Target, a LuxR family transcriptional regulator from a Betaproteobacteria bacterium: MLRRRPQPEAHRRSRRASETETLNAFAATRGLTPAEMGVLTLLLDGKTPKEIAATRGVAISTVRTQLKRLFAKTGTRRQADLVRWALGGS

Starting binder, a nanobody (VHH): QVQLVESGGGLVQAGDSLRLSCAASGRSFSLYTMGWFRQAPGKERERVASIGGFSGTTDYADSVKGRFTISRDNAKRTLYLQMNTLKPEDTAVYYCAASDYFGNEYWGQGTQVTVSS

Modelled complex:
């Protein structure tokens, strides 16, 4: 049987996810599609919607539609709120 | 805040390969866009390569495309620059850099790379 300190640490530490794994888990609970997740990760890296469109090879209107869906699925209304949601803020 | 420590610099011959490493302290490594910059004597600092923390998207200066590869290992909190087919013009101090969503920048102290002909 593992030691108590390793056991509490093992349970919490072995279940402690990286920031990316935590984001993926949140995204799954809100039903984000792979496309929406792609937009979200680029947004979190500081890309503008125009840059996201260029990187993904899609029209900017497509990115804006995906952002609207992200807002709806995450219960947020603005990009700053979406970023705070994704980073575990308030 | 994050502290960055570069390693792996040295003196090599033209045509050789070298791998730079950048160890990052702190918990939020995956939140940072990371990059390598370089500065040769008398020249302005230039971006060499960058990699997104969340997206993994890479970008390279034209002068290094096809020769250099940036990568990151979030579990080890380490950024890498694989430099192949080194040229004398690659001689510079190489800096590891990180930026967060809010635009705060963090820099290492640099590691010297010298490529002799």
């Amino acid at each position: 049987m593992l030691r108590r300190r390793p056991q509490p640490e093992a349970h919490r530490r072995s279940r402690r996810a990286s920031e990316t794994e935590t984001l993926n888990a949140f995204a799954a609970t809100r039903g984000l599609t792979p496309a929406e997740m792609g937009v979200l990760t680029l947004l979190l890296d500081g890309k503008t919607p125009k840059e996201i469109a260029a990187t993904r090879g899609v029209a900017i209107s497509t990115v804006r539609t995906q952002l609207k869906r992200l807002f709806a699925k995450t219960g947020t209304r603005r990009q700053a709120d979406l970023v705070r949601w994704a980073l575990g803020g308030s | 805040q994050v502290q960055l420590v570069e390693s792996g610099g040295g003196l090599v011959q033209a045509g050789d390969s070298l791998r730079l490493s950048c160890a990052a302290s702190g918990r939020s490594f995956s939140l940072y866009t990371m990059g390598w910059f370089r500065q040769a004597p008398g020249k302005e600092r230039e971006r060499v390569a960058s990699i997104g923390g969340f997206s993994g998207t890479t970008d390279y200066a034209d002068s290094v495309k096809g020769r250099f590869t940036i990568s990151r290992d979030n579990a080890k909190r380490t950024l890498y620059l694989q430099m192949n087919t080194l040229k004398p013009e690659d001689t510079a101090v190489y800096y590891c850099a990180a930026s967060d969503y809010f635009g705060n920048e963090y820099w290492g102290q640099g590691t010297q790379v010298t490529v002799s002909s």

The site on the target is mostly helical. It offers the hydrophobic side chains of L23, L42, L43, L44, A80, V83 and L87, interspersed with polar T20, T41, T55 and Q79, acidic E19 and D45, and basic R84. G46 and K47 lie in a loop. Residues are numbered sequentially along each chain, not by an antibody scheme.

All structures and binding outcomes here are computed predictions, with no measured affinity behind them. Each variant is compared with the parent sequence, the best design so far. At first this is the starting nanobody, which has no reliably modelled position on the target.

## Variant 1: positions 53 and 54

G53→Q/F54→V, in the binder's CDR2, is predicted to impair binding. A flexible glycine gains a polar side chain, and an aromatic ring gives way to a small branched group. Neither parent nor variant docks convincingly, so contacts cannot explain the difference.

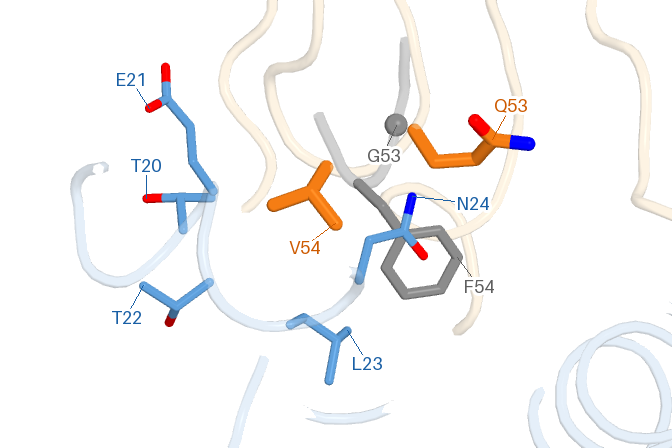
G53→Q/F54→V near target T20, E21 and L23, with the old binder laid onto the new pose, old side chains in gray, new ones in orange and target residues in blue. Only one of the repeated predictions is pictured each time, with dashes for its possible hydrogen bonds; the text follows the consensus of the predictions, so the two can differ.

## Variant 2: positions 27, 33 and 55

With R27→E/T33→G/S55→H, predicted affinity falls. CDR1 undergoes a charge reversal and loses a hydroxyl, while CDR2 trades a small hydroxyl side chain for a ring. The pose remains uncertain, and the three effects cannot be separated.

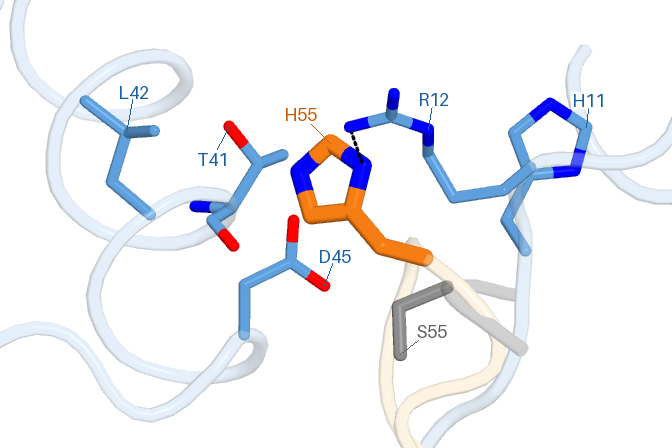
S55→H near target T41, L42 and D45, with the old binder laid onto the new pose.

## Variant 3: position 54

Computed binding goes down with F54→M. Methionine keeps this CDR2 position hydrophobic but is flexible where phenylalanine is flat and rigid. Shape may matter here, though there is no dependable pose to confirm it.

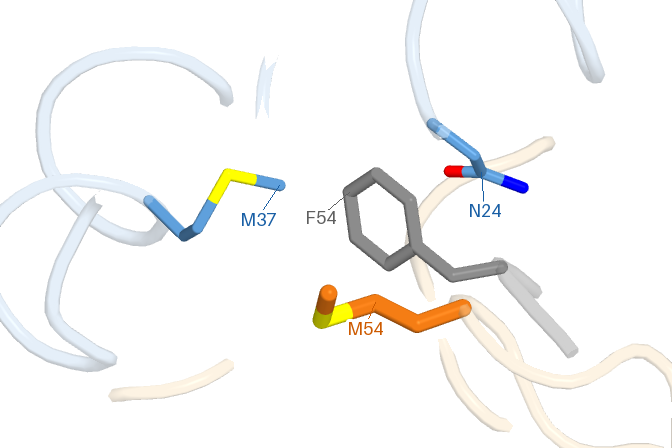
F54→M near target N24 and M37, with the old binder laid onto the new pose.

## Variant 4: position 54

F54→L also lowers predicted affinity, again without a settled pose. Two aliphatic replacements have now been tried singly, and together they hint that hydrophobicity alone does not substitute for the ring.

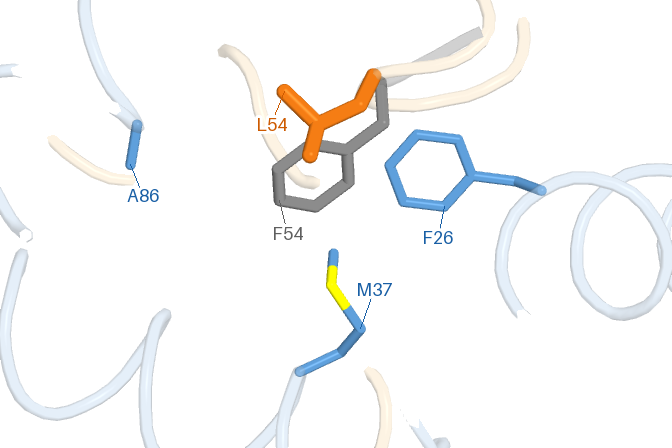
F54→L near target F26, M37 and A86, with the old binder laid onto the new pose.

## Variant 5: position 30

S30→L is predicted to impair binding. The replacement exchanges a CDR1 hydroxyl for a larger group that cannot hydrogen-bond. Neither model places the binder well enough to say whether that is the cause.

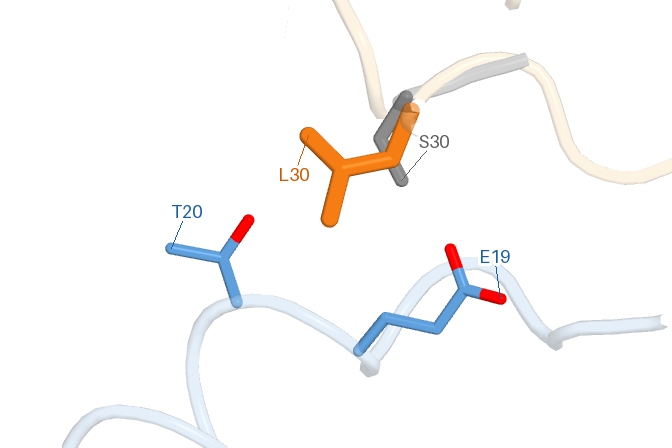
S30→L near target E19 and T20, with the old binder laid onto the new pose.

## Variant 6: position 57

Predicted affinity rises with T57→F. The binder now takes a defined pose, in which the new CDR2 ring rests against the target's T55. Phenylalanine reaches farther than threonine and can cover a methyl-bearing surface, which may help fix the loop in place. F57 is carried forward in the new parent sequence.

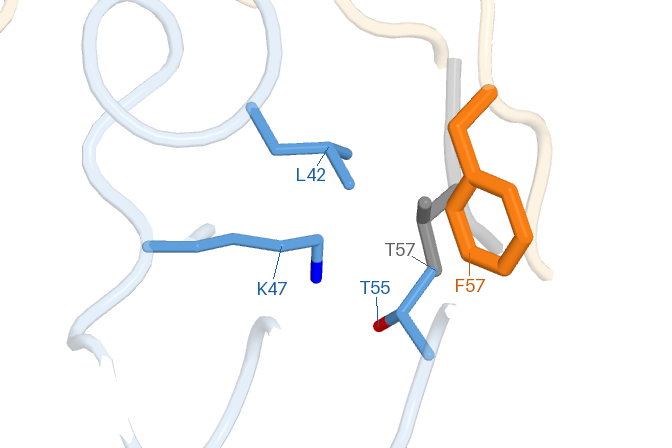
T57→F with target L42, K47 and T55.

## Variant 7: position 52

G52→E sends computed binding sharply down. In the parent, this CDR2 glycine just grazes the target's D45; the variant has no reliable pose. There is probably little room for a side chain here, and glutamate would also bring a negative charge close to the aspartate.

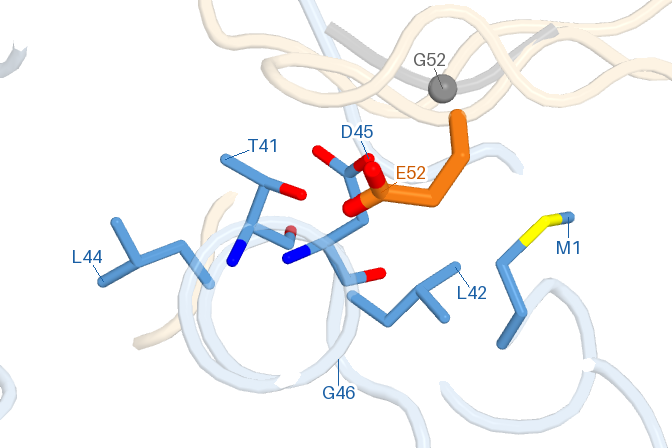
G52→E near target L44, D45 and G46, with the variant laid onto the earlier design's pose.

## Variant 8: positions 33, 50 and 101

T33→Y/S50→Y/Y101→E is predicted to impair binding severely. In the parent, the binder's T33 hydrogen-bonds to the backbone of target D45. Its Y101, in CDR3, hydrogen-bonds to target Q79 and lies against V83, while its S50 makes no lasting contact.

The variant loses the pose. Tyrosine may be too long to reproduce the threonine's bond, and glutamate is a poor partner for valine, but no single replacement can be blamed.

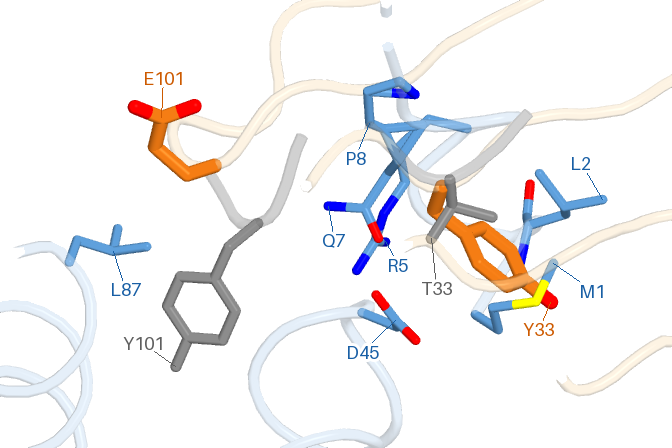
T33→Y/Y101→E near target residues including D45 and L87, with the variant laid onto the earlier design's pose.

## Variant 9: positions 55, 98 and 100

Predicted affinity falls steeply with S55→Y/A98→D/D100→Q, and the docking becomes uncertain. The binder's S55 normally nestles against target T41 and L42 and hydrogen-bonds to D45 through both backbone and side chain. A tyrosine could hardly keep that compact geometry. The binder's A98 and D100 have no persistent target contacts, but their replacements might still disturb CDR3.

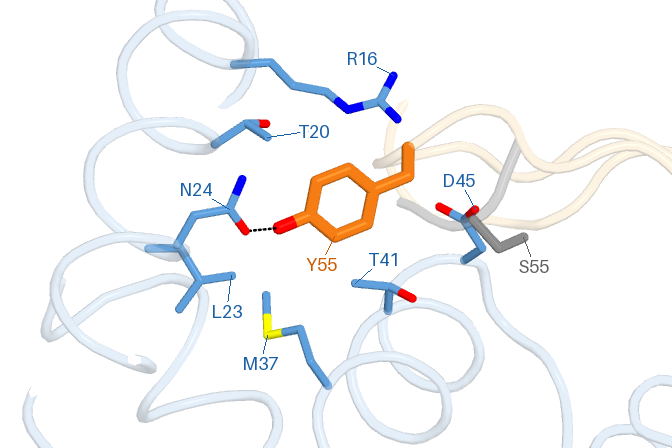
S55→Y with target residues including L23, T41 and D45.

## Variant 10: position 54

F54→K causes a large drop in computed binding. The parent's ring sits among target E19, L23, T41, L44 and L87, and its backbone hydrogen-bonds to D45. With lysine, no convincing pose remains. A charged, flexible chain probably suits this largely nonpolar patch badly, despite the nearby glutamate. Read with the methionine and leucine variants, this suggests a need for broad aromatic packing.

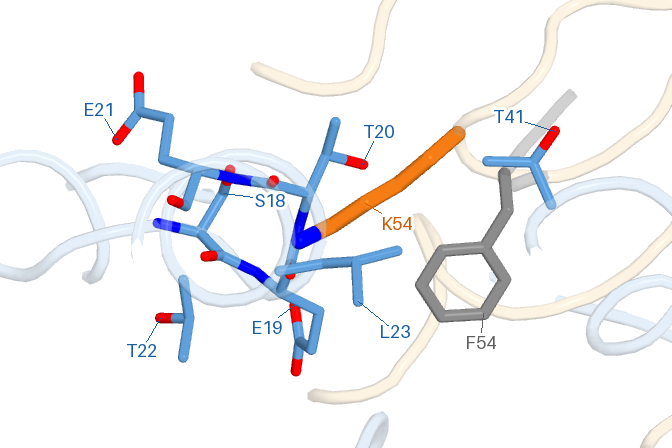
F54→K near target E19, L23 and T41, with the variant laid onto the earlier design's pose.

## Variant 11: position 29

F29→L is predicted to improve binding. Neither side chain at this CDR1 position keeps contact with the target, so the effect appears indirect. The pose shifts: the binder's S30 gains a hydrogen bond to target T20, and its Y101 settles against target G46. The replacement may change how CDR1 is presented. L29 joins the parent sequence.

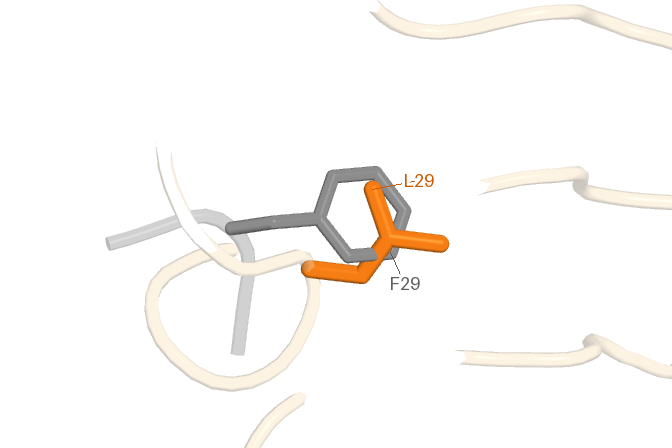
F29→L, with no target residue close enough to be drawn.

## Variant 12: positions 53 and 57

With G53→A/F57→N, computed binding goes far down and the pose dissolves. In the parent, the backbone of binder G53 hydrogen-bonds to target D45, and binder F57 leans on target T55. Alanine can still make a backbone bond, whereas asparagine cannot supply the ring's nonpolar face. Losing the ring is a plausible cause, given the earlier gain from T57→F, though this pair does not isolate it.

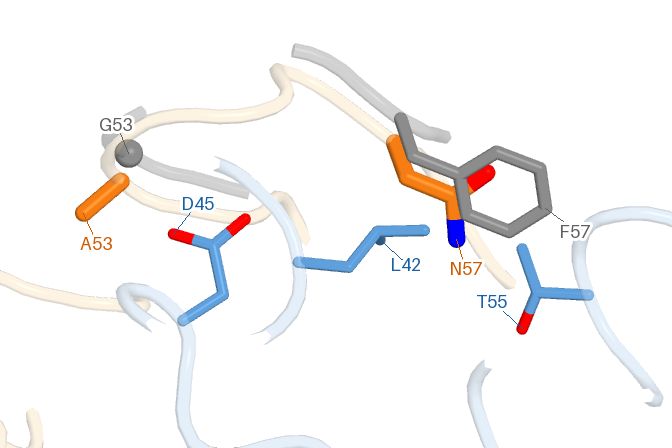
G53→A/F57→N with target L42, D45 and T55.

## Variant 13: positions 29, 31 and 100

Predicted affinity rises with L29→Y/L31→M/D100→N. The binder's L31 touched target E19; the longer methionine keeps that contact and also reaches L87. Binder positions 29 and 100 still have no stable contact, although asparagine removes a negative charge from CDR3.

The pose shifts again. Binder S30 switches its hydrogen bond from target T20 to E19. Binder Y101 leaves target L44 and G46 for L43, and binder F102 picks up target V83. The added hydrophobic contacts may contribute, but the credit belongs to the three replacements together, and all are retained.

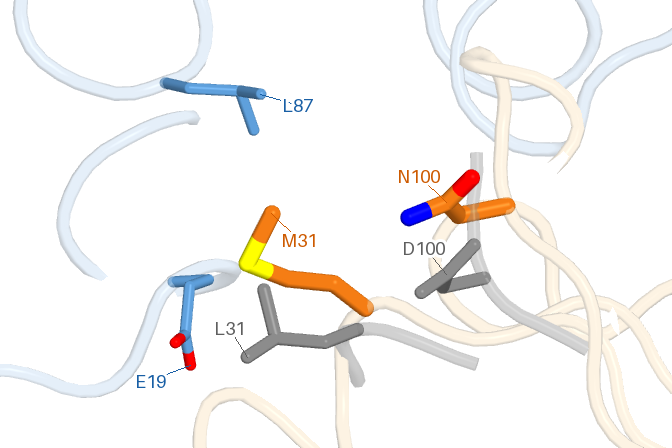
L31→M/D100→N with target E19 and L87.

## Variant 14: positions 52, 56 and 101

G52→M/G56→E/Y101→W is predicted to weaken binding greatly, leaving no trustworthy pose. Both CDR2 glycines in the parent skim target D45, and binder Y101 lies across target L43 and V83. Methionine at 52 is uncharged, so crowding would account for both replacements tried there. However, the new acid at 56 or the larger ring at 101 could equally be responsible.

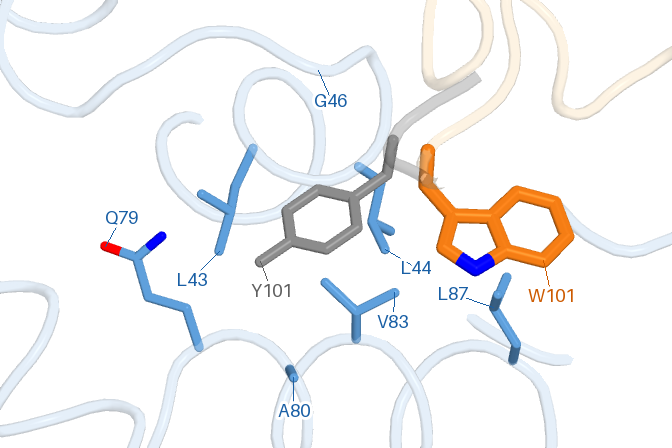
Y101→W near target L43, A80 and V83, with the variant laid onto the earlier design's pose.

## Variant 15: positions 54 and 101

Computed binding falls heavily with F54→N/Y101→L. The replacements remove the binder's ring at 54, which meets target L23, T41, L44 and L87, and its ring at 101, which covers target L43 and V83. Asparagine is small and polar, and leucine lacks tyrosine's flat face and hydroxyl. The pose is lost, consistent with a need for aromatic packing at one or both positions.

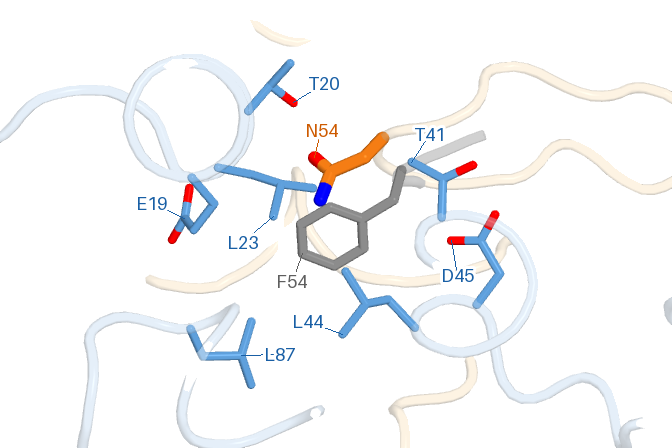
F54→N near target L23, T41, L44 and L87, with the variant laid onto the earlier design's pose.

## Variant 16: positions 34 and 53

M34→L/G53→A is predicted to improve binding. The binder's A53 keeps the backbone hydrogen bond to target D45, and position 34 in CDR1 stays out of steady contact. Elsewhere, binder F57 gains packing against target L42 and binder Y101 gains a hydrogen bond to the backbone of target A80, while binder F54 loses touch with target L23.

Alanine may stiffen CDR2, or leucine may adjust the packing beneath the loops. Alanine is evidently tolerated in this parent, which points further to F57→N as the problem in variant 12. Both replacements pass into the parent sequence.

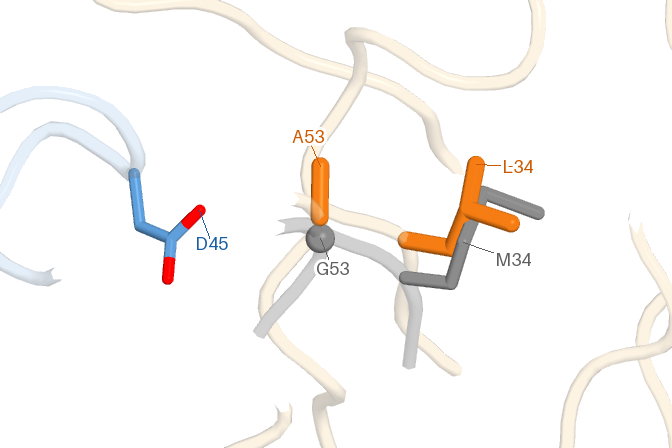
M34→L/G53→A with target D45.

## Variant 17: positions 30, 54 and 55

With S30→V/F54→L/S55→N, predicted affinity falls a long way, and the binder no longer docks reliably. Valine cannot make the hydrogen bond from binder S30 to target E19. Leucine offers less surface than binder F54 to target E19, T41, L44 and L87. Asparagine can hydrogen-bond, but may not fit where binder S55 meets target T41, L42 and D45. Any of these could contribute.

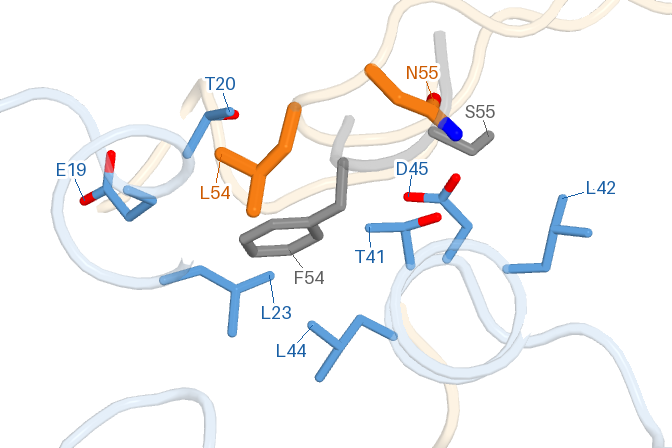
F54→L/S55→N near target T41, L44 and D45, with the variant laid onto the earlier design's pose.

## What the target asks of a binder

The best design is variant 16, which differs from the start by F29→Y/L31→M/M34→L/G53→A/T57→F/D100→N. Its predicted binding is far stronger than that of the starting nanobody, and its interface is modelled with confidence.

Final sequence: QVQLVESGGGLVQAGDSLRLSCAASGRSYSMYTLGWFRQAPGKERERVASIGAFSGFTDYADSVKGRFTISRDNAKRTLYLQMNTLKPEDTAVYYCAASNYFGNEYWGQGTQVTVSS

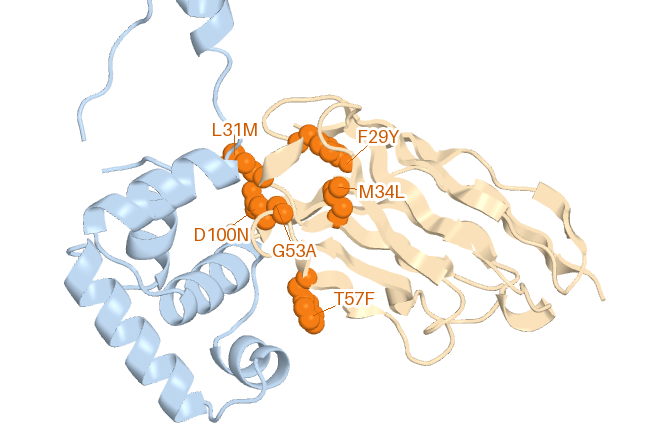
The final complex, with the target in pale blue, the binder in pale orange and side chains that differ from the start as orange spheres.

The predictions favor a compact polar center built around the target's D45. The binder engages it through the backbones of A53, F54 and S55 and the hydroxyl of S55, while T33 bonds to its backbone. Small residues suit this region: glycine at 52 and probably 56, glycine or alanine at 53, serine at 55 and threonine at 33.

Around that center, the models favor aromatic side chains. Binder F54 meets target E19, T41, L44 and L87, and binder F57 meets target L42, K47 and T55. In CDR3, Y101 covers target L43, G46, A80 and V83 and bonds to the A80 backbone, while F102 lies against target V83, R84 and L87. In CDR1, the hydroxyl of S30 pairs with target E19, and M31 spans target E19 and L87.

The predictions argue against replacing the binder's F54, returning to a small polar residue at 57, or bringing bulk or negative charge next to target D45. Support is most direct for binder positions 52, 54 and 57, each tested alone with a defined pose on at least one side of the comparison. Positions away from the interface also deserve attention, since a replacement at binder position 29 raises computed binding without touching the target.